# Reading a Basic Patch: Helix Mutations in a Minibinder Against a DUF2622 Protein

The target is a DUF2622 domain-containing protein from Enterobacterales, and the site on it poses a mixed chemical problem. One target helix offers H24, K25, Y26, L28, S29 and L30: some charge, some grease and a small hydroxyl in a short stretch. Around it sit the positively charged R33, R34, K55 and R98, with a lone acid, E54, among them. A binder here has to answer the positive charge, find room beside the small residues, and bury some nonpolar surface.

The binder is a 90-residue helical minibinder. Its helices 4 and 5 supply most of the interface. In the starting model, binder E60 pairs with target K55, E72 with R34, and E77 with R98, while binder I67 and L70 each hydrogen-bond to target K25 through their own backbones.

Every structure and every outcome below is a computer prediction; no binding was measured. Each mutant is compared with the template, meaning the best-scoring design up to that point.

Target sequence: MNMPTYLARVELYNAEPEDYEGLHKYMLSLGFRRTIPHGDGSYNQLPDGTYVSEKGGDIYQIRSQISDYADRLSRYRASVFVCEFSQCAWYLYPAKTR

Starting binder, the first template: SKAEDKKYEKQGKAIFKKYKGDLKKLVKNLAAFLKKNEDKIQVIMAGVLKQLKGDQKATEKLQIGLIKYLSEDQMEEVAIAANAYARAAQ

Predicted structure:
Amino acid sequence: MNMPTYLARVELYNAEPEDYEGLHKYMLSLGFRRTIPHGDGSYNQLPDGTYVSEKGGDIYQIRSQISDYADRLSRYRASVFVCEFSQCAWYLYPAKTR
Amino acid sequence: SKAEDKKYEKQGKAIFKKYKGDLKKLVKNLAAFLKKNEDKIQVIMAGVLKQLKGDQKATEKLQIGLIKYLSEDQMEEVAIAANAYARAAQ
């Protein structure tokens, strides 16, 4: 099973529920989703504003792409953190089905 | 069924071929077809993605265009298809 290689944490300021829905869809278009696969093939829900991706590429460009969209949704410039990881551990609740 | 899936895959290819010169028309018509056929989104998108032949920037533009038409669940189905195609191309 391929593990995600990038984590993105995005915080919007004074945003409405519709803005978060838009953010989630945009992140999906970049290959970032709000779930992480378990070893048994099921998926668990990441905390609010947290996304993982198996996308390769330039981490600085990835951060910039996320900011370009997120900043339009946020009253103040959005907080965006992106890192590459090789290990992760968690205690998370089951996702709906993906 | 496998025959039904092949039909929807061909329809995805056909939509792309018909509108490939006009991204706005492509997105609008593809989104309408995906919304009508929610249980076949991945199959329809497989046809479209084969026409894009691994062009990552074009695939991203298409997905971004779909944002205003599709629900998050529908977008997730599109993303799953795009990810599967990218893995197969490796």
């Amino acid at each position: 099973m391929n593990m995600p290689t990038y984590l993105a944490r995005v915080e919007l300021y004074n945003a409405e529920p519709e803005d978060y829905e838009g953010l989630h869809k945009y992140m999906l278009s970049l290959g970032f989703r709000r779930t992480i696969p378990h070893g048994d093939g099921s998926y668990n829900q990441l905390p609010d504003g947290t996304y993982v991706s198996e996308k390769g590429g330039d981490i600085y460009q990835i951060r910039s792409q996320i900011s370009d969209y997120a900043d339009r949704l946020s009253r103040y410039r959005a907080s965006v953190f992106v890192c590459e990881f090789s290990q992760c551990a968690w205690y998370l609740y089951p996702a709906k089905t993906r | 069924s496998k025959a039904e899936d092949k039909k929807y895959e061909k329809q995805g290819k056909a939509i792309f071929k018909k509108y490939k010169g006009d991204l706005k028309k492509l997105v609008k018509n593809l989104a309408a077809f995906l919304k009508k056929n929610e249980d076949k989104i991945q199959v329809i998108m497989a046809g479209v993605l084969k026409q894009l032949k691994g062009d990552q920037k074009a695939t991203e533009k298409l997905q971004i265009g779909l944002i205003k038409y599709l629900s998050e669940d529908q977008m997730e189905e599109v993303a799953i298809a795009a990810n599967a195609y990218a893995r197969a191309a490796q």

1. The first mutation is R87N, near the end of binder helix 5. R87 forms a salt bridge with target E54, the one acid in a mostly basic neighborhood. Asparagine is shorter and uncharged. The mutant scores about level with the template, which stays as it is. N87 has no steady contact with the target, the modelled pose shifts, and binder E60 loses its hydrogen bond to target Q65. The salt bridge probably contributes little to the prediction in this setting.

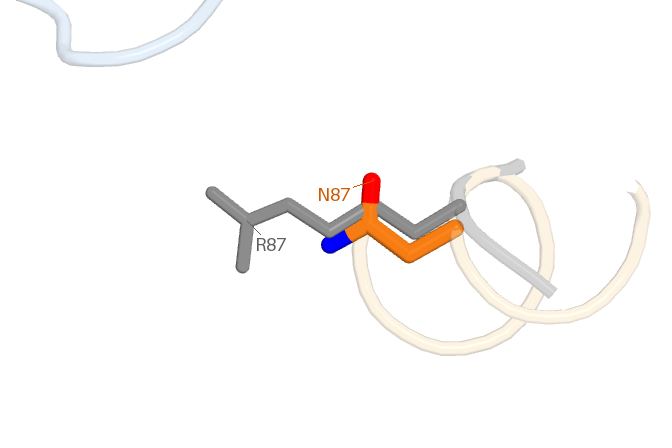
Close-up of R87N with the old side chain in gray and the new one in orange; target residues are blue in these views, though none is close enough to be drawn here. Dashes in these pictures mark polar contacts in a single prediction; the text goes by what most predictions agree on, which may be fewer bonds.

2. I64T and E77D come together. On binder helix 4, I64 lies against the ring of target Y26. On helix 5, E77 rests on target R98 and forms a salt bridge with it; aspartate keeps the charge on a shorter side chain. This mutant scores far above the template and replaces it, so both mutations are carried forward. T64 now hydrogen-bonds to target S29, and D77 keeps the salt bridge to R98. Nearby, binder I67 reaches S29, D73 reaches R98 and M75 reaches L28. A small polar side chain plausibly suits S29 better than isoleucine did, but the two mutations were not tested apart.

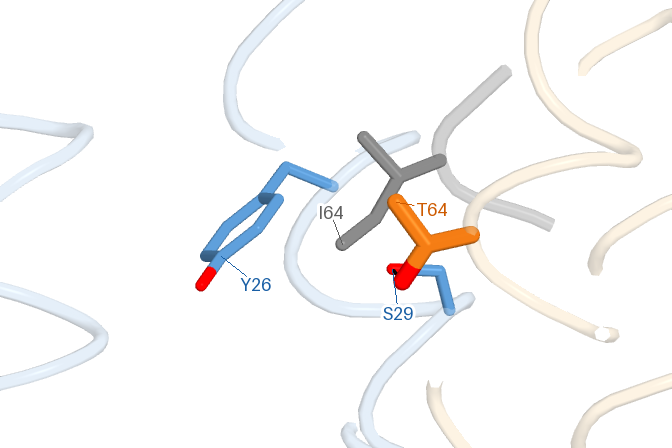
Close-up of I64T, with target residues Y26 and S29.

3. Next is K40N plus Q63S. K40 sits in a binder loop and has no steady contact with the target. Q63, on helix 4, lies against target S29, and serine is a much smaller polar replacement. The pair scores above the template, and both mutations are kept. S63 still rests against S29, and N40 touches nothing steadily. Binder Q90 even gives up its contacts with target N2 and M3, so the contacts do not explain the gain, and it cannot be assigned to either mutation.

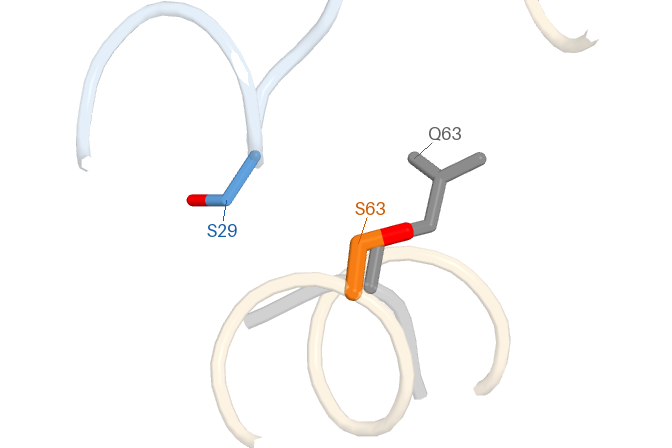
Close-up of Q63S, with target residue S29.

4. I80L and A86E both fall on binder helix 5. I80 lies against target R33, and A86 against target M3. Leucine is a modest change of shape, while glutamate puts a negative charge where there was a small nonpolar residue. The mutant scores below the template, which is retained. On paper the contacts look richer: L80 touches R33 and Y43, E86 lies against K55, and binder N83 gains a hydrogen bond to R33. Nothing in that list accounts for the drop.

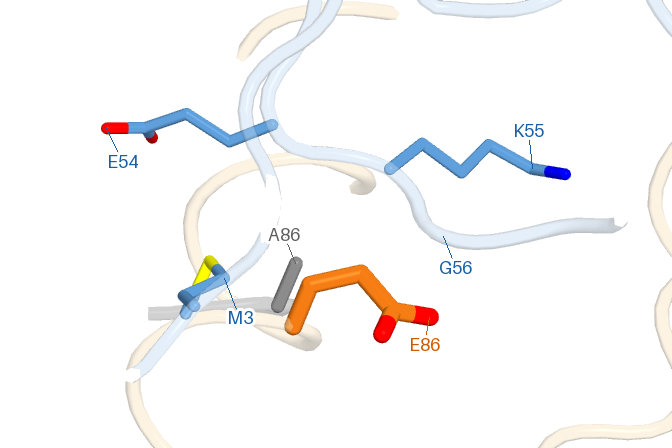
Close-up of A86E, with target residues M3, E54, K55 and G56.

5. A79L and N83K change two more positions on helix 5. A79 is tucked against target L28, G31 and R33. The side chain of N83 hydrogen-bonds to the backbone of target G31 and E54 and also rests on E54. Both replacements are larger, and lysine adds a positive charge. The result is far below the template, which does not change. The model no longer places the binder with any confidence, so there are no new contacts to read. Leucine's extra bulk in a close-fitting spot is one likely problem, though N83K may share the blame.

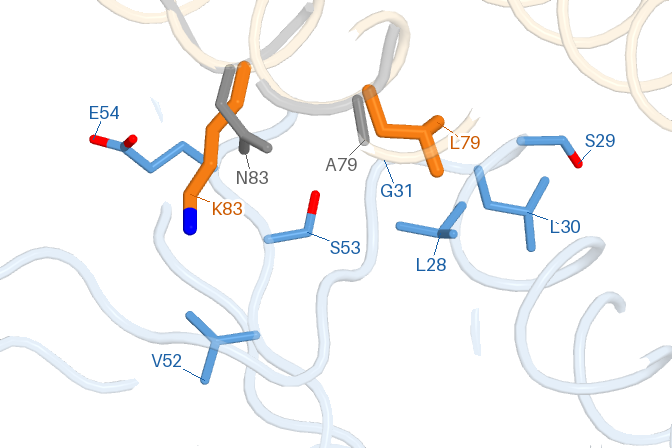
Close-up of A79L and N83K laid onto the earlier design's pose, with target residues L28, S29, L30, G31, V52, S53 and E54.

6. E60T and S63I alter binder helix 4. E60 does several jobs: it lies against target L30, forms a salt bridge with K55 and hydrogen-bonds to Q65. S63 sits on target S29. This mutant falls far short of the template, which is kept. T60 has no steady contact, I63 only grazes S29, and the pose moves. Binder T64 loses its hydrogen bond to S29 and leans on Y69 instead, while I67 leaves S29 for G22 and Y69. Losing the negative charge opposite K55 probably hurts, but S63I changed at the same time.

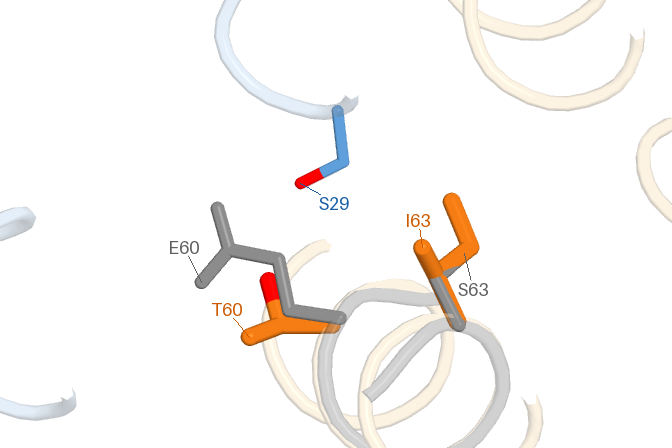
Close-up of E60T and S63I with the old binder laid onto the new pose, and target residue S29.

7. S63G and A86D are tried next. The template's S63 rests against target S29, and its A86 against target M3. Glycine removes a side chain; aspartate adds a charged one. The mutant scores far below the template, so neither mutation is carried on. G63 makes only slight contact with S29, while D86 still lies against M3. Elsewhere, binder E60 comes away from L30, T64 loses its hydrogen bond to S29, and E76 loses its salt bridge with R33. Glycine has no side chain to fill the space beside S29, which may be part of the trouble.

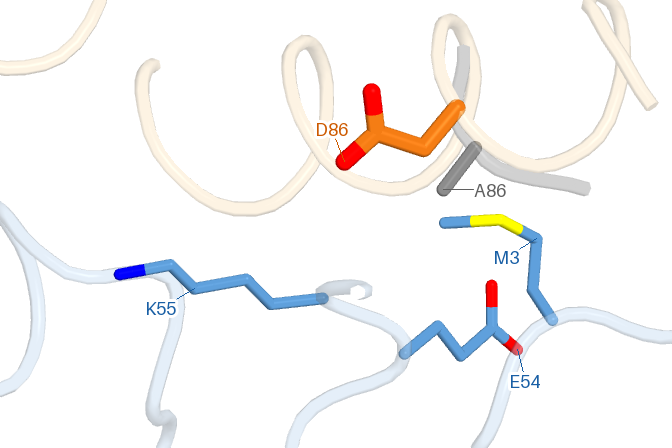
Close-up of A86D, with target residues M3, E54 and K55.

8. E60L and E72N each remove an acid. E60 has the contacts with target L30, K55 and Q65 described above, and E72, on helix 5, lies against target K25 and forms a salt bridge with R34. The double mutant lands far below the template, which remains in place. L60 merely brushes S29, L30 and Q65. N72 hydrogen-bonds to target E21 and stays near K25, but the link to R34 is gone. Binder T64 also loses its bond to S29. Two negative charges removed from a basic surface offer a reasonable explanation, without showing which matters more.

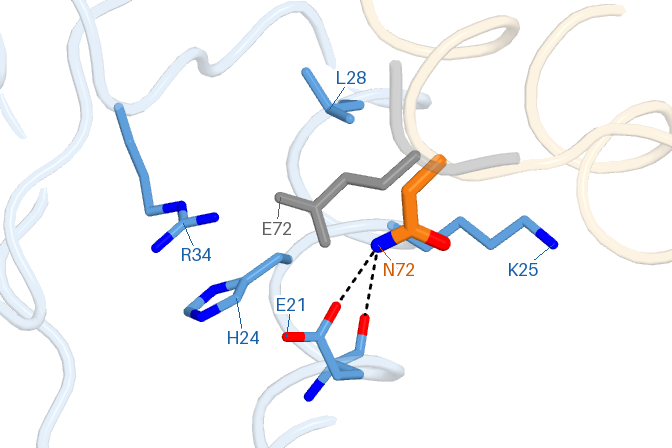
Close-up of E72N, with target residues E21, H24, K25, L28 and R34.

9. Q42R stands alone, on binder helix 3. Q42 makes no steady contact with the target, and arginine brings both length and positive charge. The score is about the same as the template's, and the template carries on without the mutation. R42 finds no steady contact either, which fits the flat outcome: a residue outside the interface has little direct influence on it.

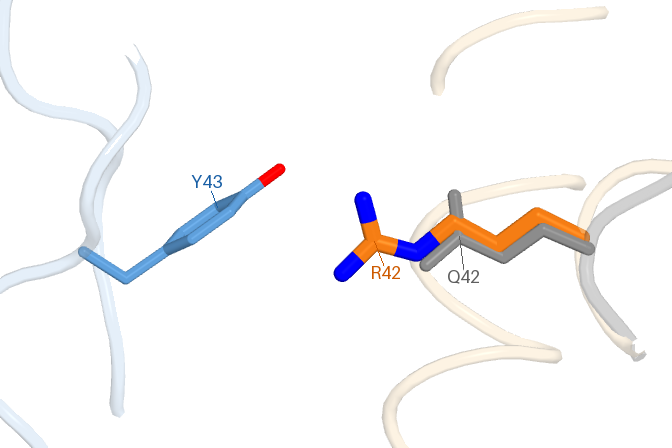
Close-up of Q42R, with target residue Y43.

10. T64I appears with A86D. The first change restores the isoleucine of the starting design, in place of a threonine that hydrogen-bonds to target S29. The second again puts an acid where A86 meets target M3. The mutant scores far below the template, and threonine and alanine stay. I64 settles against target Y26, as it did at the start, and D86 barely meets M3 and K55. Binder E60 loses L30, and A79 loses G31. Isoleucine cannot hydrogen-bond to S29 through its side chain, a likely cost, although A86D may add its own.

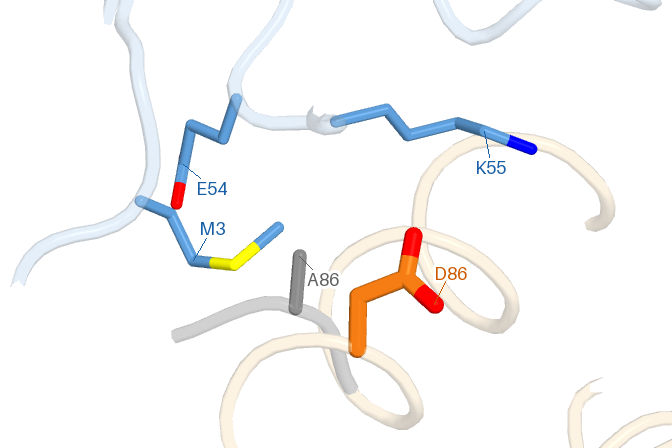
Close-up of A86D, with target residues M3, E54 and K55.

11. Q56Y and L70W bring in two large aromatics. The side chain of Q56, on binder helix 4, hydrogen-bonds to the backbone of target G56. L70, in the loop before helix 5, uses its own backbone to hydrogen-bond to target K25. This pair scores far below the template, which is unchanged. The prediction gives no trustworthy placement, so the new contacts are unknown. Added bulk at either position could be the cause.

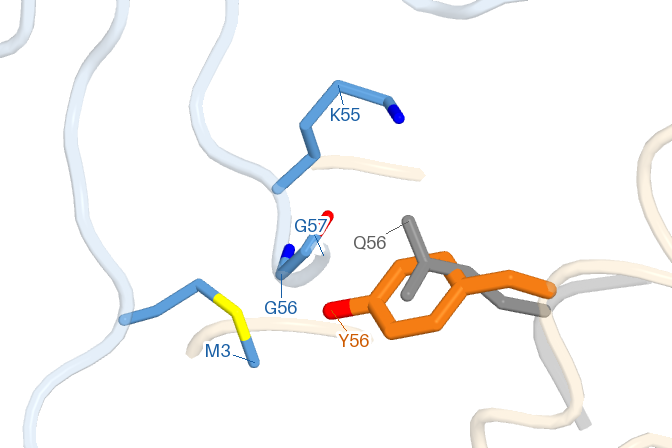
Close-up of Q56Y laid onto the earlier design's pose, with target residues M3, K55, G56 and G57.

12. A79S is a single, very small change: one hydroxyl added to the alanine that nestles against target L28, G31 and R33. It nevertheless scores far below the template, and alanine is retained. S79 stays beside L28 and R33, and its side chain gains a hydrogen bond to the backbone of L28. Meanwhile binder E60 loses its salt bridge with K55, and E76 loses its own with R33. Serine's added polarity may suit this spot poorly, but the local contacts alone do not explain so large a fall.

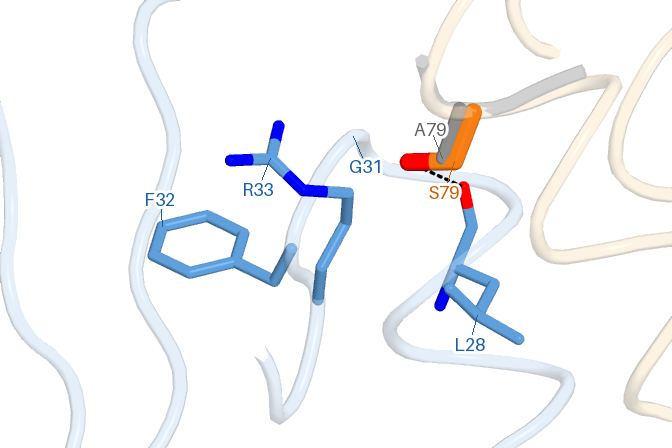
Close-up of A79S, with target residues L28, G31, F32 and R33.

13. N83Q, also alone, lengthens a binder side chain while keeping its chemistry. N83 hydrogen-bonds to the backbone of target G31 and E54 and rests against E54. The mutant scores above the template and takes its place, so Q83 is carried forward. Oddly, Q83 only skims R33 and E54, and the old hydrogen bonds disappear. Binder E76 gains contact with R98, while E60 loses its hydrogen bond to Q65. The contacts offer no convincing reason for the improvement.

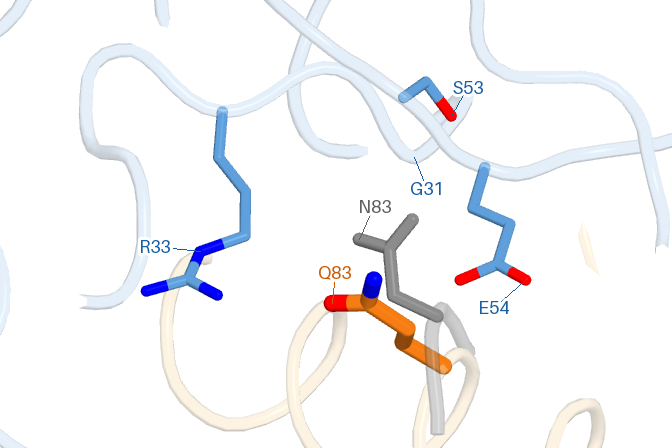
Close-up of N83Q, with target residues G31, R33, S53 and E54.

14. E72L and R87A remove one charge of each sign. E72 lies against target H24 and K25 and forms a salt bridge with R34; R87 pairs with target E54. The mutant scores below the template, which holds. L72 rests on E21, H24 and K25 but cannot pair with R34, and A87 has no steady contact. Binder E76 also loses its salt bridge with R33. The lost charge at position 72 is a plausible cause, though R87A came with it.

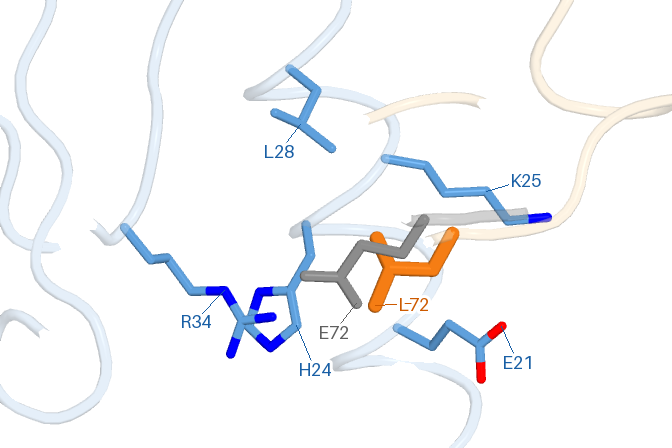
Close-up of E72L, with target residues E21, H24, K25, L28 and R34.

15. M75V and E76Q are neighbors on helix 5. M75 lies against target L28 and S29, while E76 touches R33 and R98 and forms a salt bridge with R33. Valine is shorter, and glutamine is uncharged. Their combined score is far below the template's, so M75 and E76 remain. The model cannot place this binder reliably. Glutamine cannot form a salt bridge with R33, which may matter, but M75V is not separated from it.

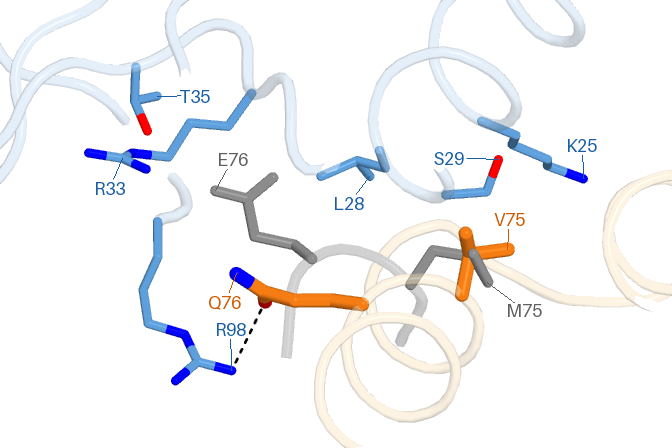
Close-up of M75V and E76Q, with target residues K25, L28, S29, R33, T35 and R98.

16. Q56K and S63T return to helix 4. Q56 lies against target K55, with its side chain hydrogen-bonded to the backbone of G56; S63 sits against S29. The mutant scores far below the template, which keeps both original residues. K56 only just reaches G56 and G57. T63 looks comfortable, touching S29 and hydrogen-bonding to its backbone. A likely fault is the lysine, whose positive charge would be repelled by K55, but the pair was not split.

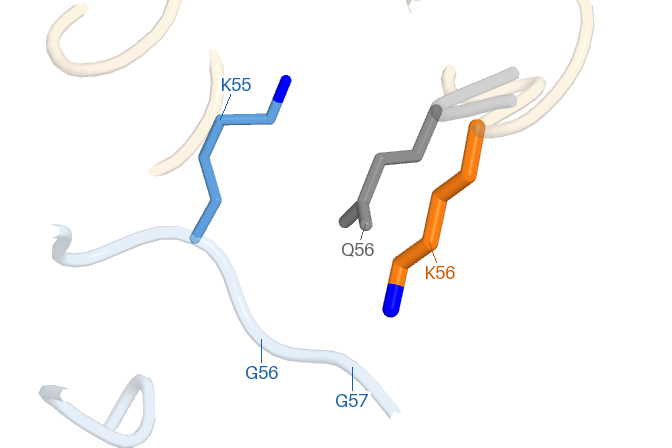
Close-up of Q56K, with target residues K55, G56 and G57.

17. D73Y, alone, replaces an acid on helix 5 that rests against target R98. Tyrosine is bulky, aromatic and uncharged. The score drops far below the template, and aspartate stays. The predicted placement is too uncertain to interpret in detail. Losing a negative charge beside an arginine, and adding bulk there, are both reasonable suspects.

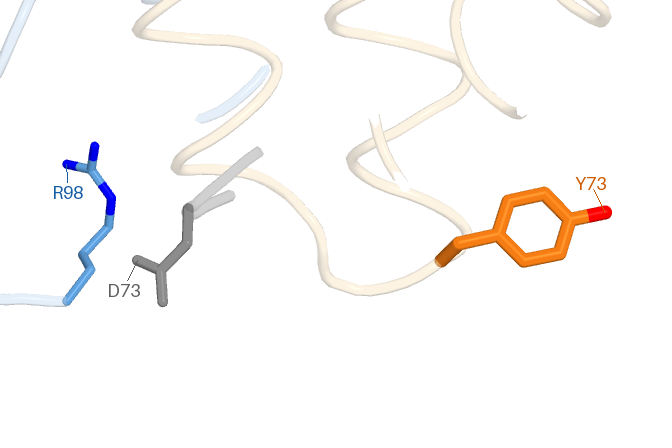
Close-up of D73Y laid onto the earlier design's pose, with target residue R98.

18. Q56S and E72H combine two positions seen before. Q56 holds the backbone of target G56 and touches K55; E72 meets H24 and K25 and forms the salt bridge with R34. Again the score is far below the template, which is kept. S56 is left without steady contact, apparently too short to reach. H72 lies against K25 and L28 but has no link to R34. Binder E60 regains its hydrogen bond to Q65, which evidently does not make up the difference.

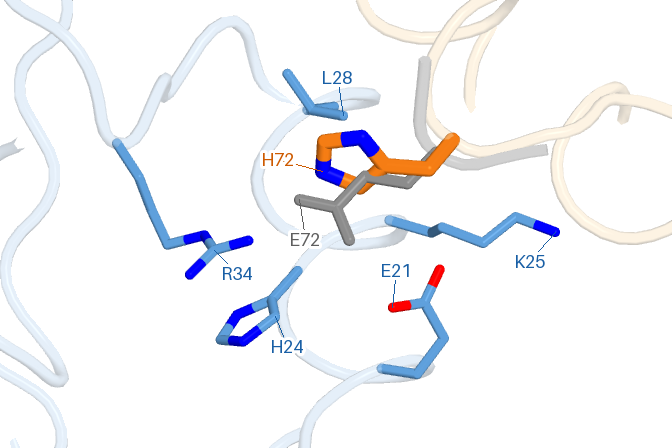
Close-up of E72H, with target residues E21, H24, K25, L28 and R34.

19. E72W tests position 72 by itself, replacing the acid with a large aromatic. The template's E72 has the same contacts as before: H24, K25 and the salt bridge with R34. The mutant scores far below the template, and glutamate remains. W72 covers H24, K25 and L28, binder I80 gains R98, and Q90 gains N2. The salt bridge is absent, however, and E76 comes away from R33. More surface contact does not seem to replace the missing negative charge.

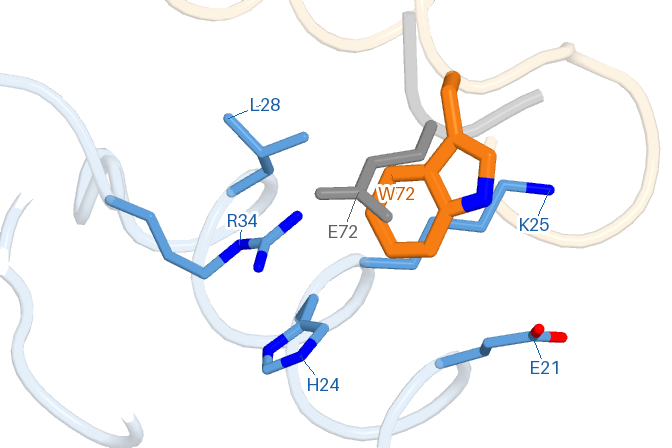
Close-up of E72W, with target residues E21, H24, K25, L28 and R34.

The best design overall is therefore the mutant from trial 13. It carries K40N, Q63S, I64T, E77D and N83Q, and it is predicted to bind far better than the starting design.

Final binder: SKAEDKKYEKQGKAIFKKYKGDLKKLVKNLAAFLKKNEDNIQVIMAGVLKQLKGDQKATEKLSTGLIKYLSEDQMEDVAIAAQAYARAAQ

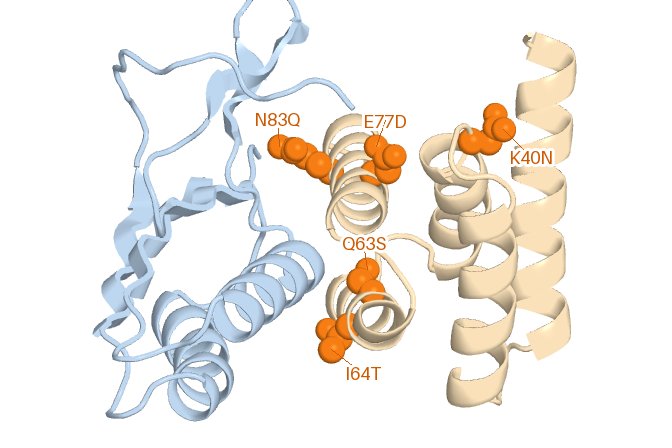
The whole final complex, with the target in pale blue, the binder in pale orange, and the side chains that differ from the start as orange spheres.

What does this target want from a binder? Above all, the predictions favor negative charge facing its basic residues. E72 is the best-supported case: asparagine, leucine, histidine and tryptophan all lose the salt bridge with target R34 and all score lower, and tryptophan does so as a lone mutation. D73, beside R98, also fails when changed alone to tyrosine. E60 opposite K55 and E76 opposite R33 look important too, but they were only changed alongside other residues. D77 keeps its pairing with R98 in the final model.

Against target S29, the predictions favor small polar side chains: serine at 63 and threonine at 64. Isoleucine at either position appears only in poorly scoring mutants, though always with a second mutation. At 56, glutamine holds the backbone of target G56, and tyrosine, lysine and serine all come with large losses, again never alone.

The nonpolar contacts need a careful fit. A79 should stay small and nonpolar: serine alone is predicted to be costly, and leucine fares badly in company. M75 covers L28 and S29, and I80 lies on R33; the one mutant at each scores lower, with a partner mutation. I67 and L70 hold K25 through their backbones, so the path of the chain matters there as well as the side chain. An acid at 86, near M3, appears only in losing pairs.

Other places are more forgiving. Q42R, away from the interface, changes little, and so did R87N, at least in the starting design. Glutamine at 83 is favored over asparagine for reasons the contacts do not reveal. In short, the predictions favor keeping the acids, keeping the residues near S29 small and polar, and avoiding bulk where the helices sit close. They also warn that a longer list of contacts does not guarantee a better score.